Designing an antibody Fv against a helix-turn-helix protein

The target is a helix-turn-helix domain-containing protein from Gammaproteobacteria: MINLIFLNVLRLSNAAPLRVKNCKNELSIFRKFNELIEDHFMEHWSLAQYASHLAITEARLNEICKRLADISSKKLIFDRQMQEAKRLLIFTDDSINEICYQLGFKDPAYFSRFFQRHAGIRPSDFRNQHIQQ

The starting Fv, with its heavy chain (HC) and light chain (LC) each numbered sequentially: VH: DVQLQESGPSLVKPSQTLSLTCSVTGDVPINNLVSWIRKFPGNRLEYMGFVLNKDMKLYNPSLKSRISITRDTSKNQYYLDLNSVTTEDTATYYCANSGFSYWGQGTLVTVSA VL: DIVLTQSPATLSVTPGNSVSLSCRASQSVDNEFHWYQQKSHESPRLLIKYATTLVSGIPSRFSGSGSGTDFTLSINSVETEDFGMYFCQQLGDLPYTFGGGTKLEIK

Computed backbone of the complex, before any changes:
């Protein structure tokens, strides 16, 4: 008796209105964060600047990103910067230094280390791998 | 720029499953998610839902257990399955990004015997 | 569900004149509210986000106002390419919902 009632409650709670209501505010913040990243990832806003524009704390923003997307708020920003770096390396003839400054980095040596940390190879090597085919 | 494109059958028989694919190309944001929206004859738009990850799915209650939205992040593809369709499910189906700034062209799906 | 009521259902206008389209929500959605244009054979195009913010690439003759329950889309000096359907959308509560649309047509 109790196990059958419990199983029915579990099925209903997966689609329960309470879960939907708890999601709406976090979905709004997550959507706005993604829009801010797209608008400002080349300006190198700090996480504090993003959180301030969303009227929440950095810790709360990070919790929302982990809950909704299973990824930290910082990594979402870094991934967008890396995505654009990879695009410029593959689809343009711009130098590594030009790409660095286009992405808002101030130091090409730092940019190269950043790229290598997140991609596992240097920018020049990444470009060469994708051009050979 | 981001481009979205719906694909799938244009004709589905009643009681079958309607299955559509949204392919996302261009400058695809890493934190990309896709919503499904449909437009019925007579210009009524209905938000259907989206998926964020394996444990976070948001569906319009009007569709209940008939709807399933999934994704393949390696292909930047998002899938809509709508079970047990009737003629009332005839509509143009759209996918759109999280900010609704980019929409696919839409695909008309007719449910008819 | 939050019901969005758009009025009028059809609005006839001579190019060069200005118009306002209304959308009323059955409960407050604060500023979680968007406006779309949809022409024949096209997908919806986002015009105004968050009630008042003009989307990049949209002509400045479009503007949005309102908050809470009453929202207005204004088109200053309507051009021939503006004719078509206009939809409002709320994102203040789940599920997200759309208005029934206003058809803007040549007078």
């Amino acid at each position: 008796m109790i196990n059958l009632i419990f199983l029915n409650v579990l099925r209903l709670s997966n689609a329960a209105p309470l879960r939907v209501k708890n999601c709406k505010n976090e979905l709004s913040i997550f959507r706005k964060f993604n829009e801010l990243i797209e608008d400002h990832f080349m300006e190198h806003w700090s996480l504090a600047q993003y959180a301030s524009h969303l009227a929440i704390t950095e810790a709360r923003l990070n919790e929302i990103c982990k809950r909704l997307a299973d990824i930290s708020s910082k990594k979402l920003i870094f991934d967008r910067q890396m995505q654009e770096a990879k695009r410029l390396l593959i689809f343009t003839d711009d130098s590594i230094n030009e790409i660095c400054y286009q992405l808002g980095f101030k130091d090409p040596a730092y940019f190269s280390r950043f790229f290598q940390r997140h991609a596992g190879i240097r920018p020049s090597d990444f470009r060469n791998q994708h051009i050979q085919q | 720029d981001v481009q979205l494109q719906e694909s799938g059958p244009s004709l589905v028989k009643p009681s079958q499953t309607l299955s559509l694919t949204c392919s996302v190309t261009g400058d695809v944001p890493i934190n990309n998610l896709v919503s499904w929206i449909r437009k019925f004859p007579g210009n009524r738009l209905e938000y259907m839902g989206f998926v964020l990850n394996k444990d976070m799915k948001l569906y319009n209650p009007s569709l209940k257990s008939r709807i399933s939205i999934t994704r393949d992040t390696s292909k930047n593809q998002y899938y809509l399955d709508l079970n047990s369709v009737t003629t009332e499910d005839t509509a143009t189906y759209y996918c759109a990004n999280s900010g609704f700034s980019y929409w696919g062209q839409g695909t008309l799906v007719t449910v008819s015997a | 569900d939050i019901v969005l009521t758009q009025s009028p259902a059809t609005l006839s206008v001579t190019p060069g004149n200005s118009v306002s389209l209304s959308c009323r929500a059955s409960q407050s959605v604060d500023n979680e509210f968007h406006w779309y244009q949809q022409k024949s054979h096209e997908s919806p195009r986002l015009l105004i986000k968050y009630a008042t913010t003009l989307v990049s690439g949209i002509p400045s003759r479009f503007s949005g106002s309102g908050s809470g329950t009453d929202f207005t889309l204004s088109i200053n000096s309507v051009e021939t390419e503006d004719f078509g359907m206009y939809f409002c959308q709320q994102l203040g509560d789940l599920p997200y919902t759309f208005g029934g649309g206003t058809k803007l047509e040549i007078k």

Every structure and binding outcome here is computed, and none is measured.

1. In the HC L58F + LC Y50I candidate, the predicted bond with the target is far weaker than in the starting design, our incumbent. LC Y50 hydrogen-bonds to target R31 and E35 and rests against K32, while HC L58 only grazes target L27. The candidate has no reliable pose. Isoleucine lacks both ring and hydroxyl, a plausible cost, though the two swaps cannot be separated.

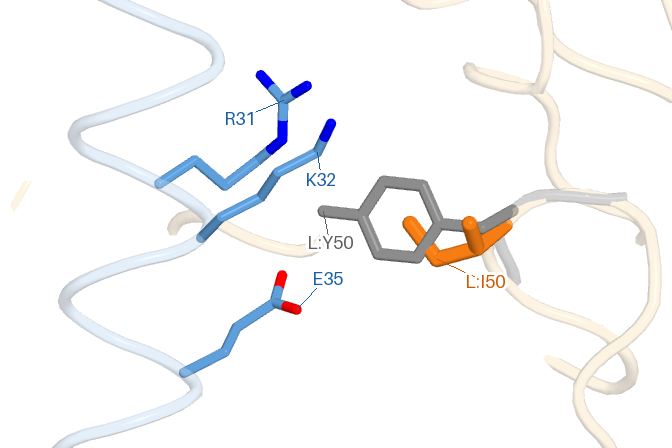
LC Y50I is overlaid on the incumbent's pose, with the old side chain gray, the new one orange, and target R31, K32 and E35 blue. In every panel, a dashed line is a polar contact in that particular model; the text counts only contacts that most of the models share.

2. Judged against the incumbent, HC D55E + LC Y50F + LC L91Y confers greatly diminished predicted binding. In the incumbent, HC D55 makes a backbone hydrogen bond to target R19, and LC L91 lies against target R31. Phenylalanine removes the LC Y50 hydroxyl, and tyrosine at LC 91 may crowd that same R31. With no trustworthy pose, both explanations remain inferences.

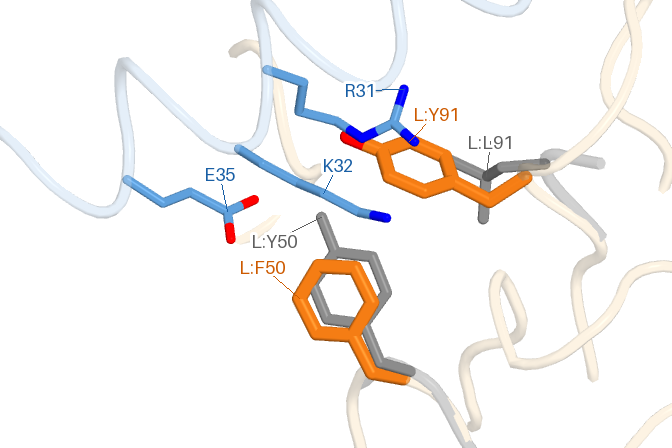
LC Y50F + LC L91Y is overlaid on the incumbent's pose beside target R31, K32 and E35.

3. Predicted affinity for the HC V28A + HC L33Y candidate goes up, and it becomes the incumbent. In CDR-H1, alanine keeps valine's backbone hydrogen bond to target Q83, which needs no particular side chain. Neither residue at HC 33 makes a steady contact. The pose shifts, and hydrogen bonds from HC N31 to target N34 and LC Y96 to target R31 disappear, so the contacts do not explain the gain.

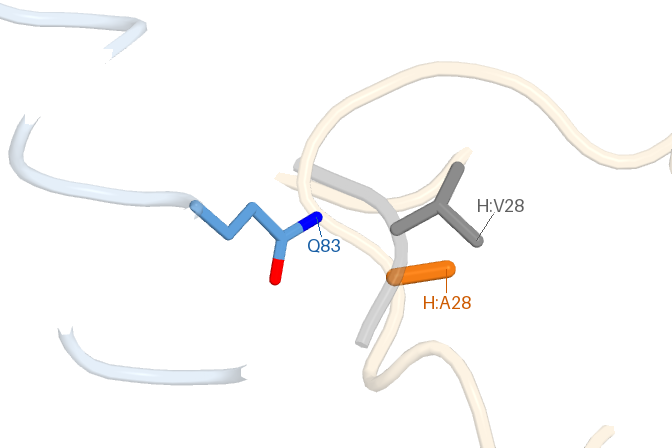
HC V28A is shown with target Q83.

4. With HC N31R + HC L52V + HC L58F, the modelled bond is far weaker than in the incumbent. HC N31 hydrogen-bonds to target D79 and touches L76, HC L52 nestles against target F30 and L68, and HC L58 has no stable partner. No dependable pose emerges. Arginine may be too long for the polar site, and valine too short for the hydrophobic one.

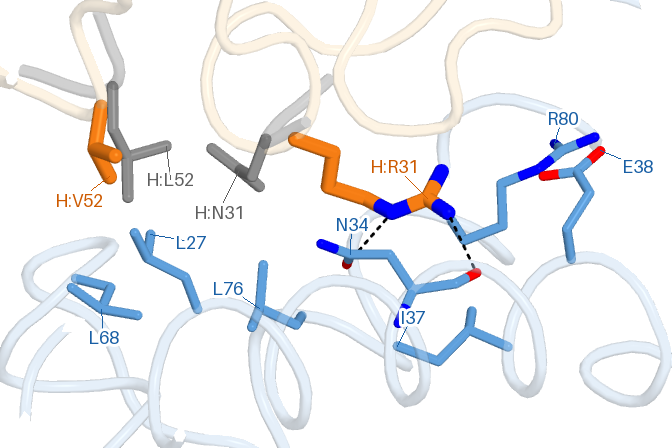
HC N31R + HC L52V is shown among target residues including N34, L68 and L76.

5. Against the incumbent, HC P29G + LC D93T is predicted to diminish binding sharply. LC D93, in CDR-L3, forms a salt bridge with target K24 that neutral threonine cannot reproduce. HC P29 only brushes target E38 and Q83, but glycine could loosen its loop. The new contacts are too uncertain to read.

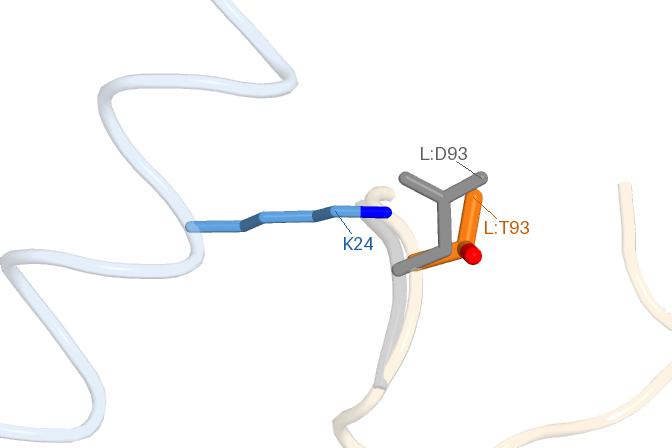
LC D93T is overlaid on the incumbent's pose beside target K24.

6. Predicted affinity for HC D27E + LC E32V goes down steeply. LC E32, in CDR-L1, hydrogen-bonds to target S28 and forms salt bridges with R31 and K32; valine can do neither. The HC swap keeps a negative charge at a position close to target E84. The candidate finds no convincing placement, plausibly because the basic patch loses its partner.

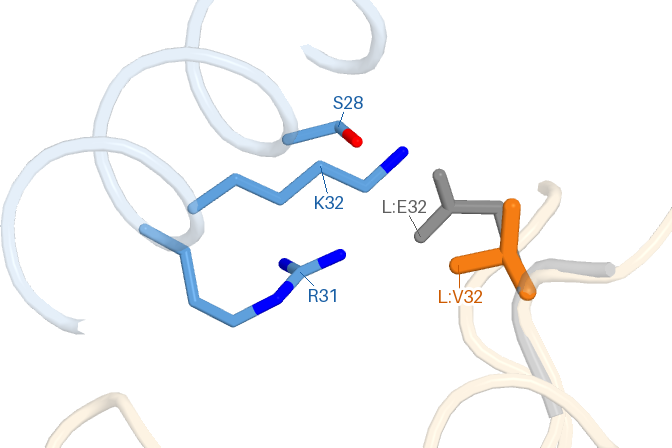
LC E32V is overlaid on the incumbent's pose beside target S28, R31 and K32.

7. In the HC Y59Q + LC D93Q candidate, the bond is expected to be much weaker than in the incumbent. HC Y59 has no lasting target contact, though it may support CDR-H2. Glutamine at LC 93 stays polar but gives up the charge that pairs with target K24. Polarity alone may be insufficient here, but there is no secure pose to check.

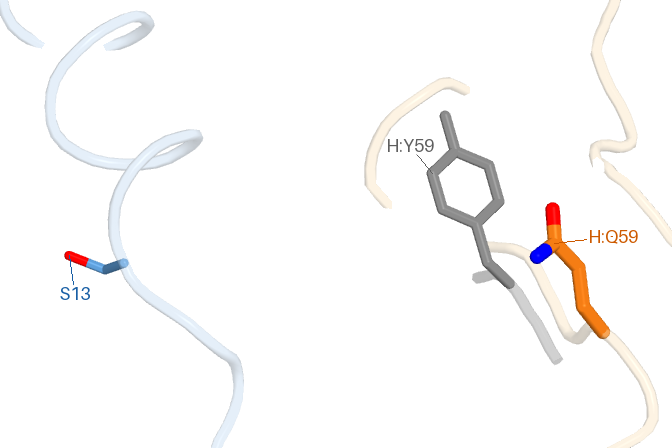
HC Y59Q is shown with target S13.

8. Relative to the incumbent, LC D93G + LC Y96N confers much poorer computed binding. Glycine removes the salt bridge and packing with target K24, while asparagine replaces a ring that skims target L27 and R31. The pose is unresolved. Threonine, glutamine and glycine at LC 93 all accompany large losses, suggesting that the acid matters, although none is tested alone.

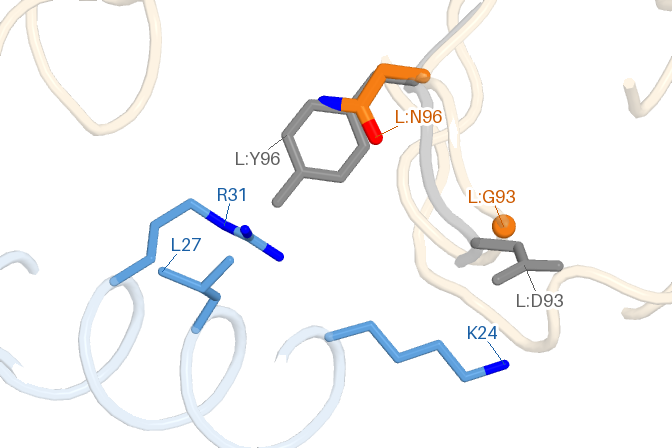
LC D93G + LC Y96N is overlaid on the incumbent's pose beside target K24, L27 and R31.

9. Predicted affinity for HC D27W + HC I30L + HC S98K falls a long way. Replacing HC D27 removes a like charge near target E84 but adds bulk, and leucine reshapes the side chain lying against target D79. HC S98 lightly touches target R31, so lysine there may be repelled. No credible pose distinguishes these possibilities.

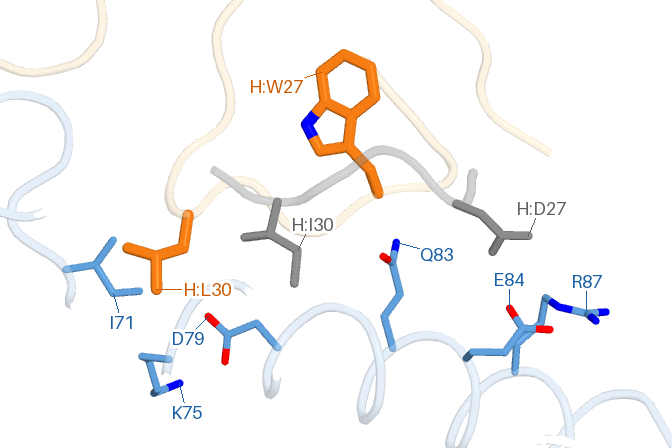
HC D27W + HC I30L is overlaid on the incumbent's pose near target D79, Q83, E84 and R87.

10. With HC P29I + HC L52A + LC Y96H, the predicted bond is far weaker than in the incumbent. The Fv sits differently: HC 52 trades its packing against target F30 and L68 for a glancing touch on Q102. LC 96 moves from target L27 and R31 to skim S95, N97 and E98, and HC 29 loses its faint contacts. Like valine earlier, alanine may be too small to hold the hydrophobic patch.

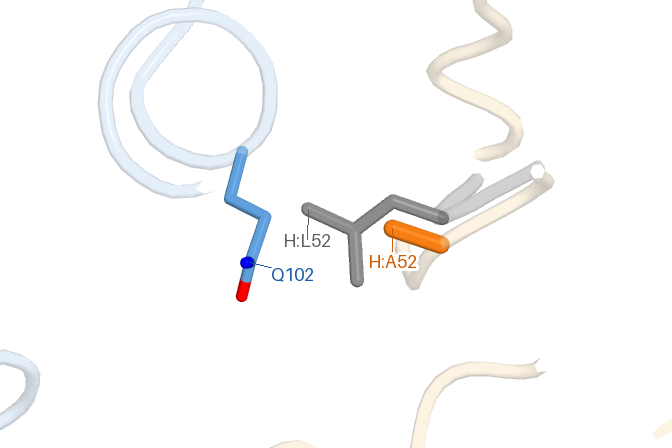
HC L52A is shown near target Q102, with the earlier binder overlaid on the new pose.

11. Judged against the incumbent, HC P29Y + LC K49G + LC L94Y greatly reduces predicted binding. LC L94 fits against target V20 and K24, where tyrosine may be too bulky. Glycine strips a framework charge lying near target E35, and losing HC P29 may relax CDR-H1. The complex cannot be placed reliably, so the cause stays open.

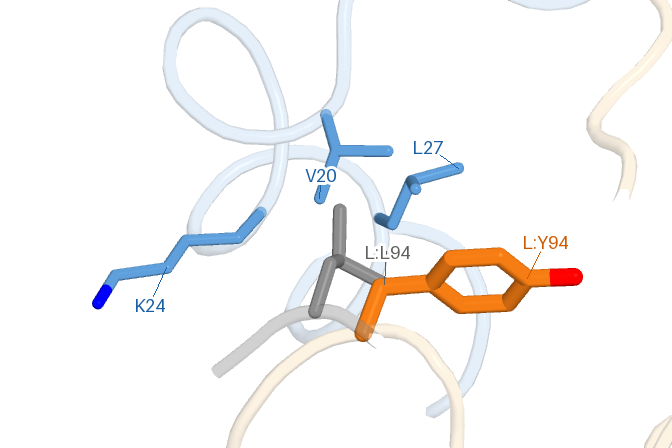
LC L94Y is shown with target V20, K24 and L27.

12. Predicted affinity for HC N53S + HC S98W goes up, and both swaps are carried forward. Serine at HC 53 keeps the hydrogen bond to the target L68 backbone and adds packing against A69. In CDR-H3, tryptophan turns a faint touch on target R31 into packing against L27 and R31; a broad, neutral ring suits both leucine and arginine. As the pose shifts, CDR-H1 gains contacts with target A69, R80 and Q83, while LC Y50 loses its hydrogen bond to target R31. Either swap could drive the gain.

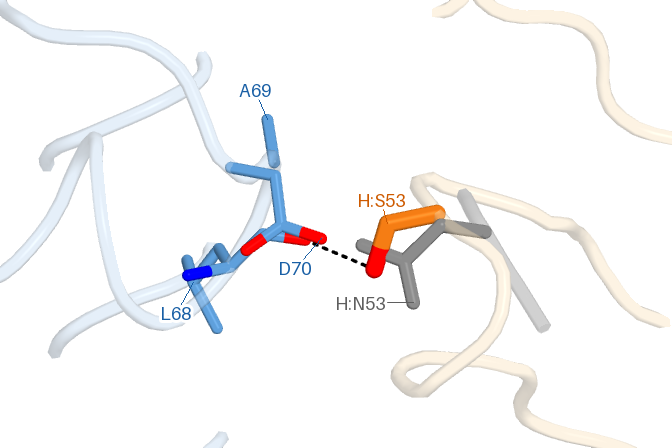
HC N53S is shown with target L68, A69 and D70.

13. In the HC S53N + HC D55N + LC L94M candidate, the modelled bond is weaker than in the incumbent. Asparagine at HC 53 still bonds to the target L68 backbone but gives up A69. Methionine loses leucine's contact with target L27, and HC 55 has no steady partner either way. The shifted pose pairs HC D27 with target R87, apparently too little to offset HC N31, Y33 and F50 also losing interactions with target D79, A69 and L27, respectively.

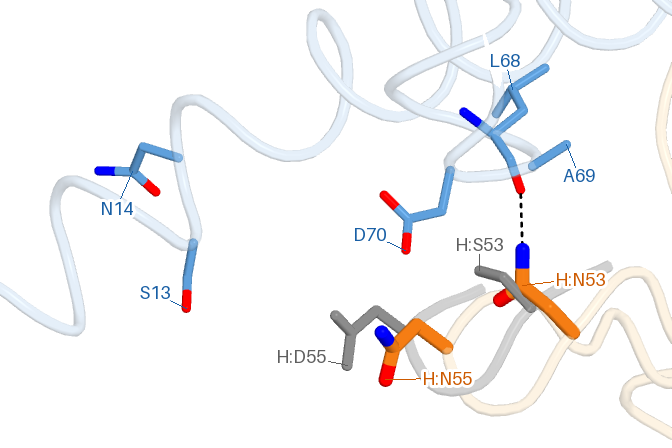
HC S53N + HC D55N is shown with target S13, N14, L68, A69 and D70.

14. Against the incumbent, HC I30Y + HC L58W + LC G92E confers improved predicted binding, and all three swaps are kept. HC W58 settles against target V20, where leucine only grazed C23. HC Y30 gives up isoleucine's contacts with target D79 and Q83, and LC 92 still just brushes target K24. With a shift in pose, HC W98 hydrogen-bonds to the target L27 backbone and LC Y96 presses against target R31, while HC P29 and LC L94 release target R80 and L27, respectively. The new aromatic contacts may outweigh these losses.

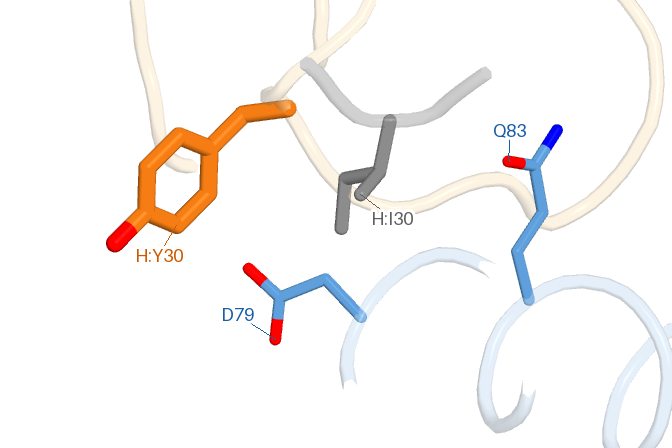
HC I30Y is shown with target D79 and Q83.

15. Predicted affinity for HC S53G + LC L94F drops sharply. Glycine loses serine's hydrogen bond to the target L68 backbone and its packing against A69, leaving only slight contact. Phenylalanine retains target V20 and adds L27. The lost CDR-H2 anchor is a plausible cause, but a ring at LC 94 may carry its own cost.

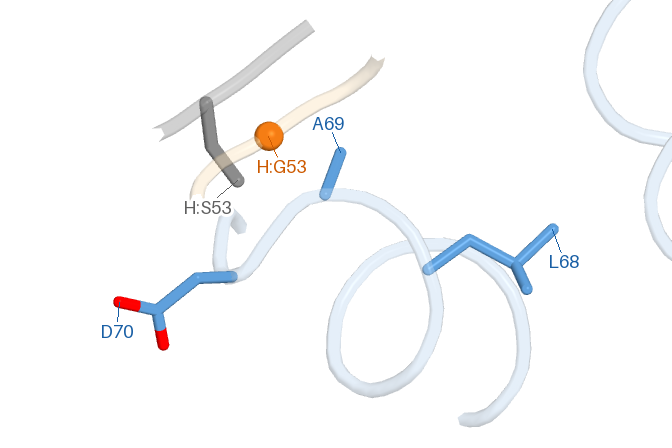
HC S53G is shown with target L68, A69 and D70.

The best design overall is candidate 14, predicted to bind far better than the start and modelled with a confident interface. It carries HC V28A + I30Y + L33Y + N53S + L58W + S98W and LC G92E.

Its sequence is: VH: DVQLQESGPSLVKPSQTLSLTCSVTGDAPYNNYVSWIRKFPGNRLEYMGFVLSKDMKWYNPSLKSRISITRDTSKNQYYLDLNSVTTEDTATYYCANWGFSYWGQGTLVTVSA VL: DIVLTQSPATLSVTPGNSVSLSCRASQSVDNEFHWYQQKSHESPRLLIKYATTLVSGIPSRFSGSGSGTDFTLSINSVETEDFGMYFCQQLEDLPYTFGGGTKLEIK

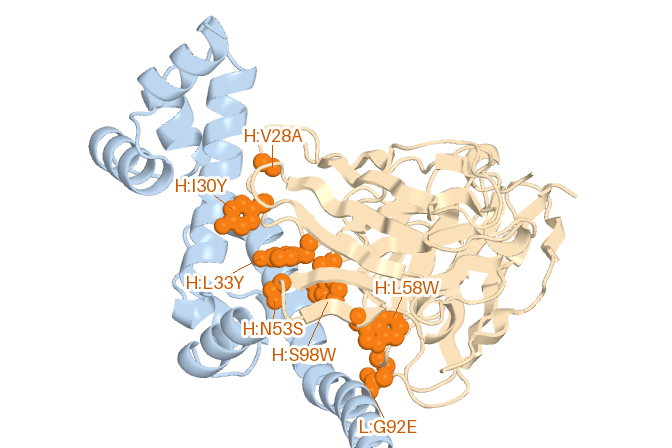
The final complex is shown with the target pale blue, the binder pale orange, and side chains that differ from the start as orange spheres.

What does this target want from a binder? Swaps always come in groups here, so preferences at single positions are inferred. On the HC, the predictions favor broad hydrophobic cover: W98 against target L27, F30 and R31; Y33 against target F30, A69 and L76; F50 against target L27; W58 against target V20; and L52 and M56 against target L68. Small polar side chains complete the fit, with HC S53 bonding to the target L68 backbone and HC N31 to target D79.

On the LC, they favor complementary charges and hydrogen bonds: E32 for target S28 and K32, K49 and Y50 for target E35, and Y96 for target R31. Leucines at LC 91 and 94 cover target R31 and V20. LC D93 also appears worth keeping, although its salt bridge is not among the final design's main contacts.

The predictions disfavor combinations that neutralize those LC acids, remove the LC Y50 hydroxyl, shrink HC L52, put glycine at HC 53 or lysine at HC 98, or replace HC P29, LC L94 or LC Y96.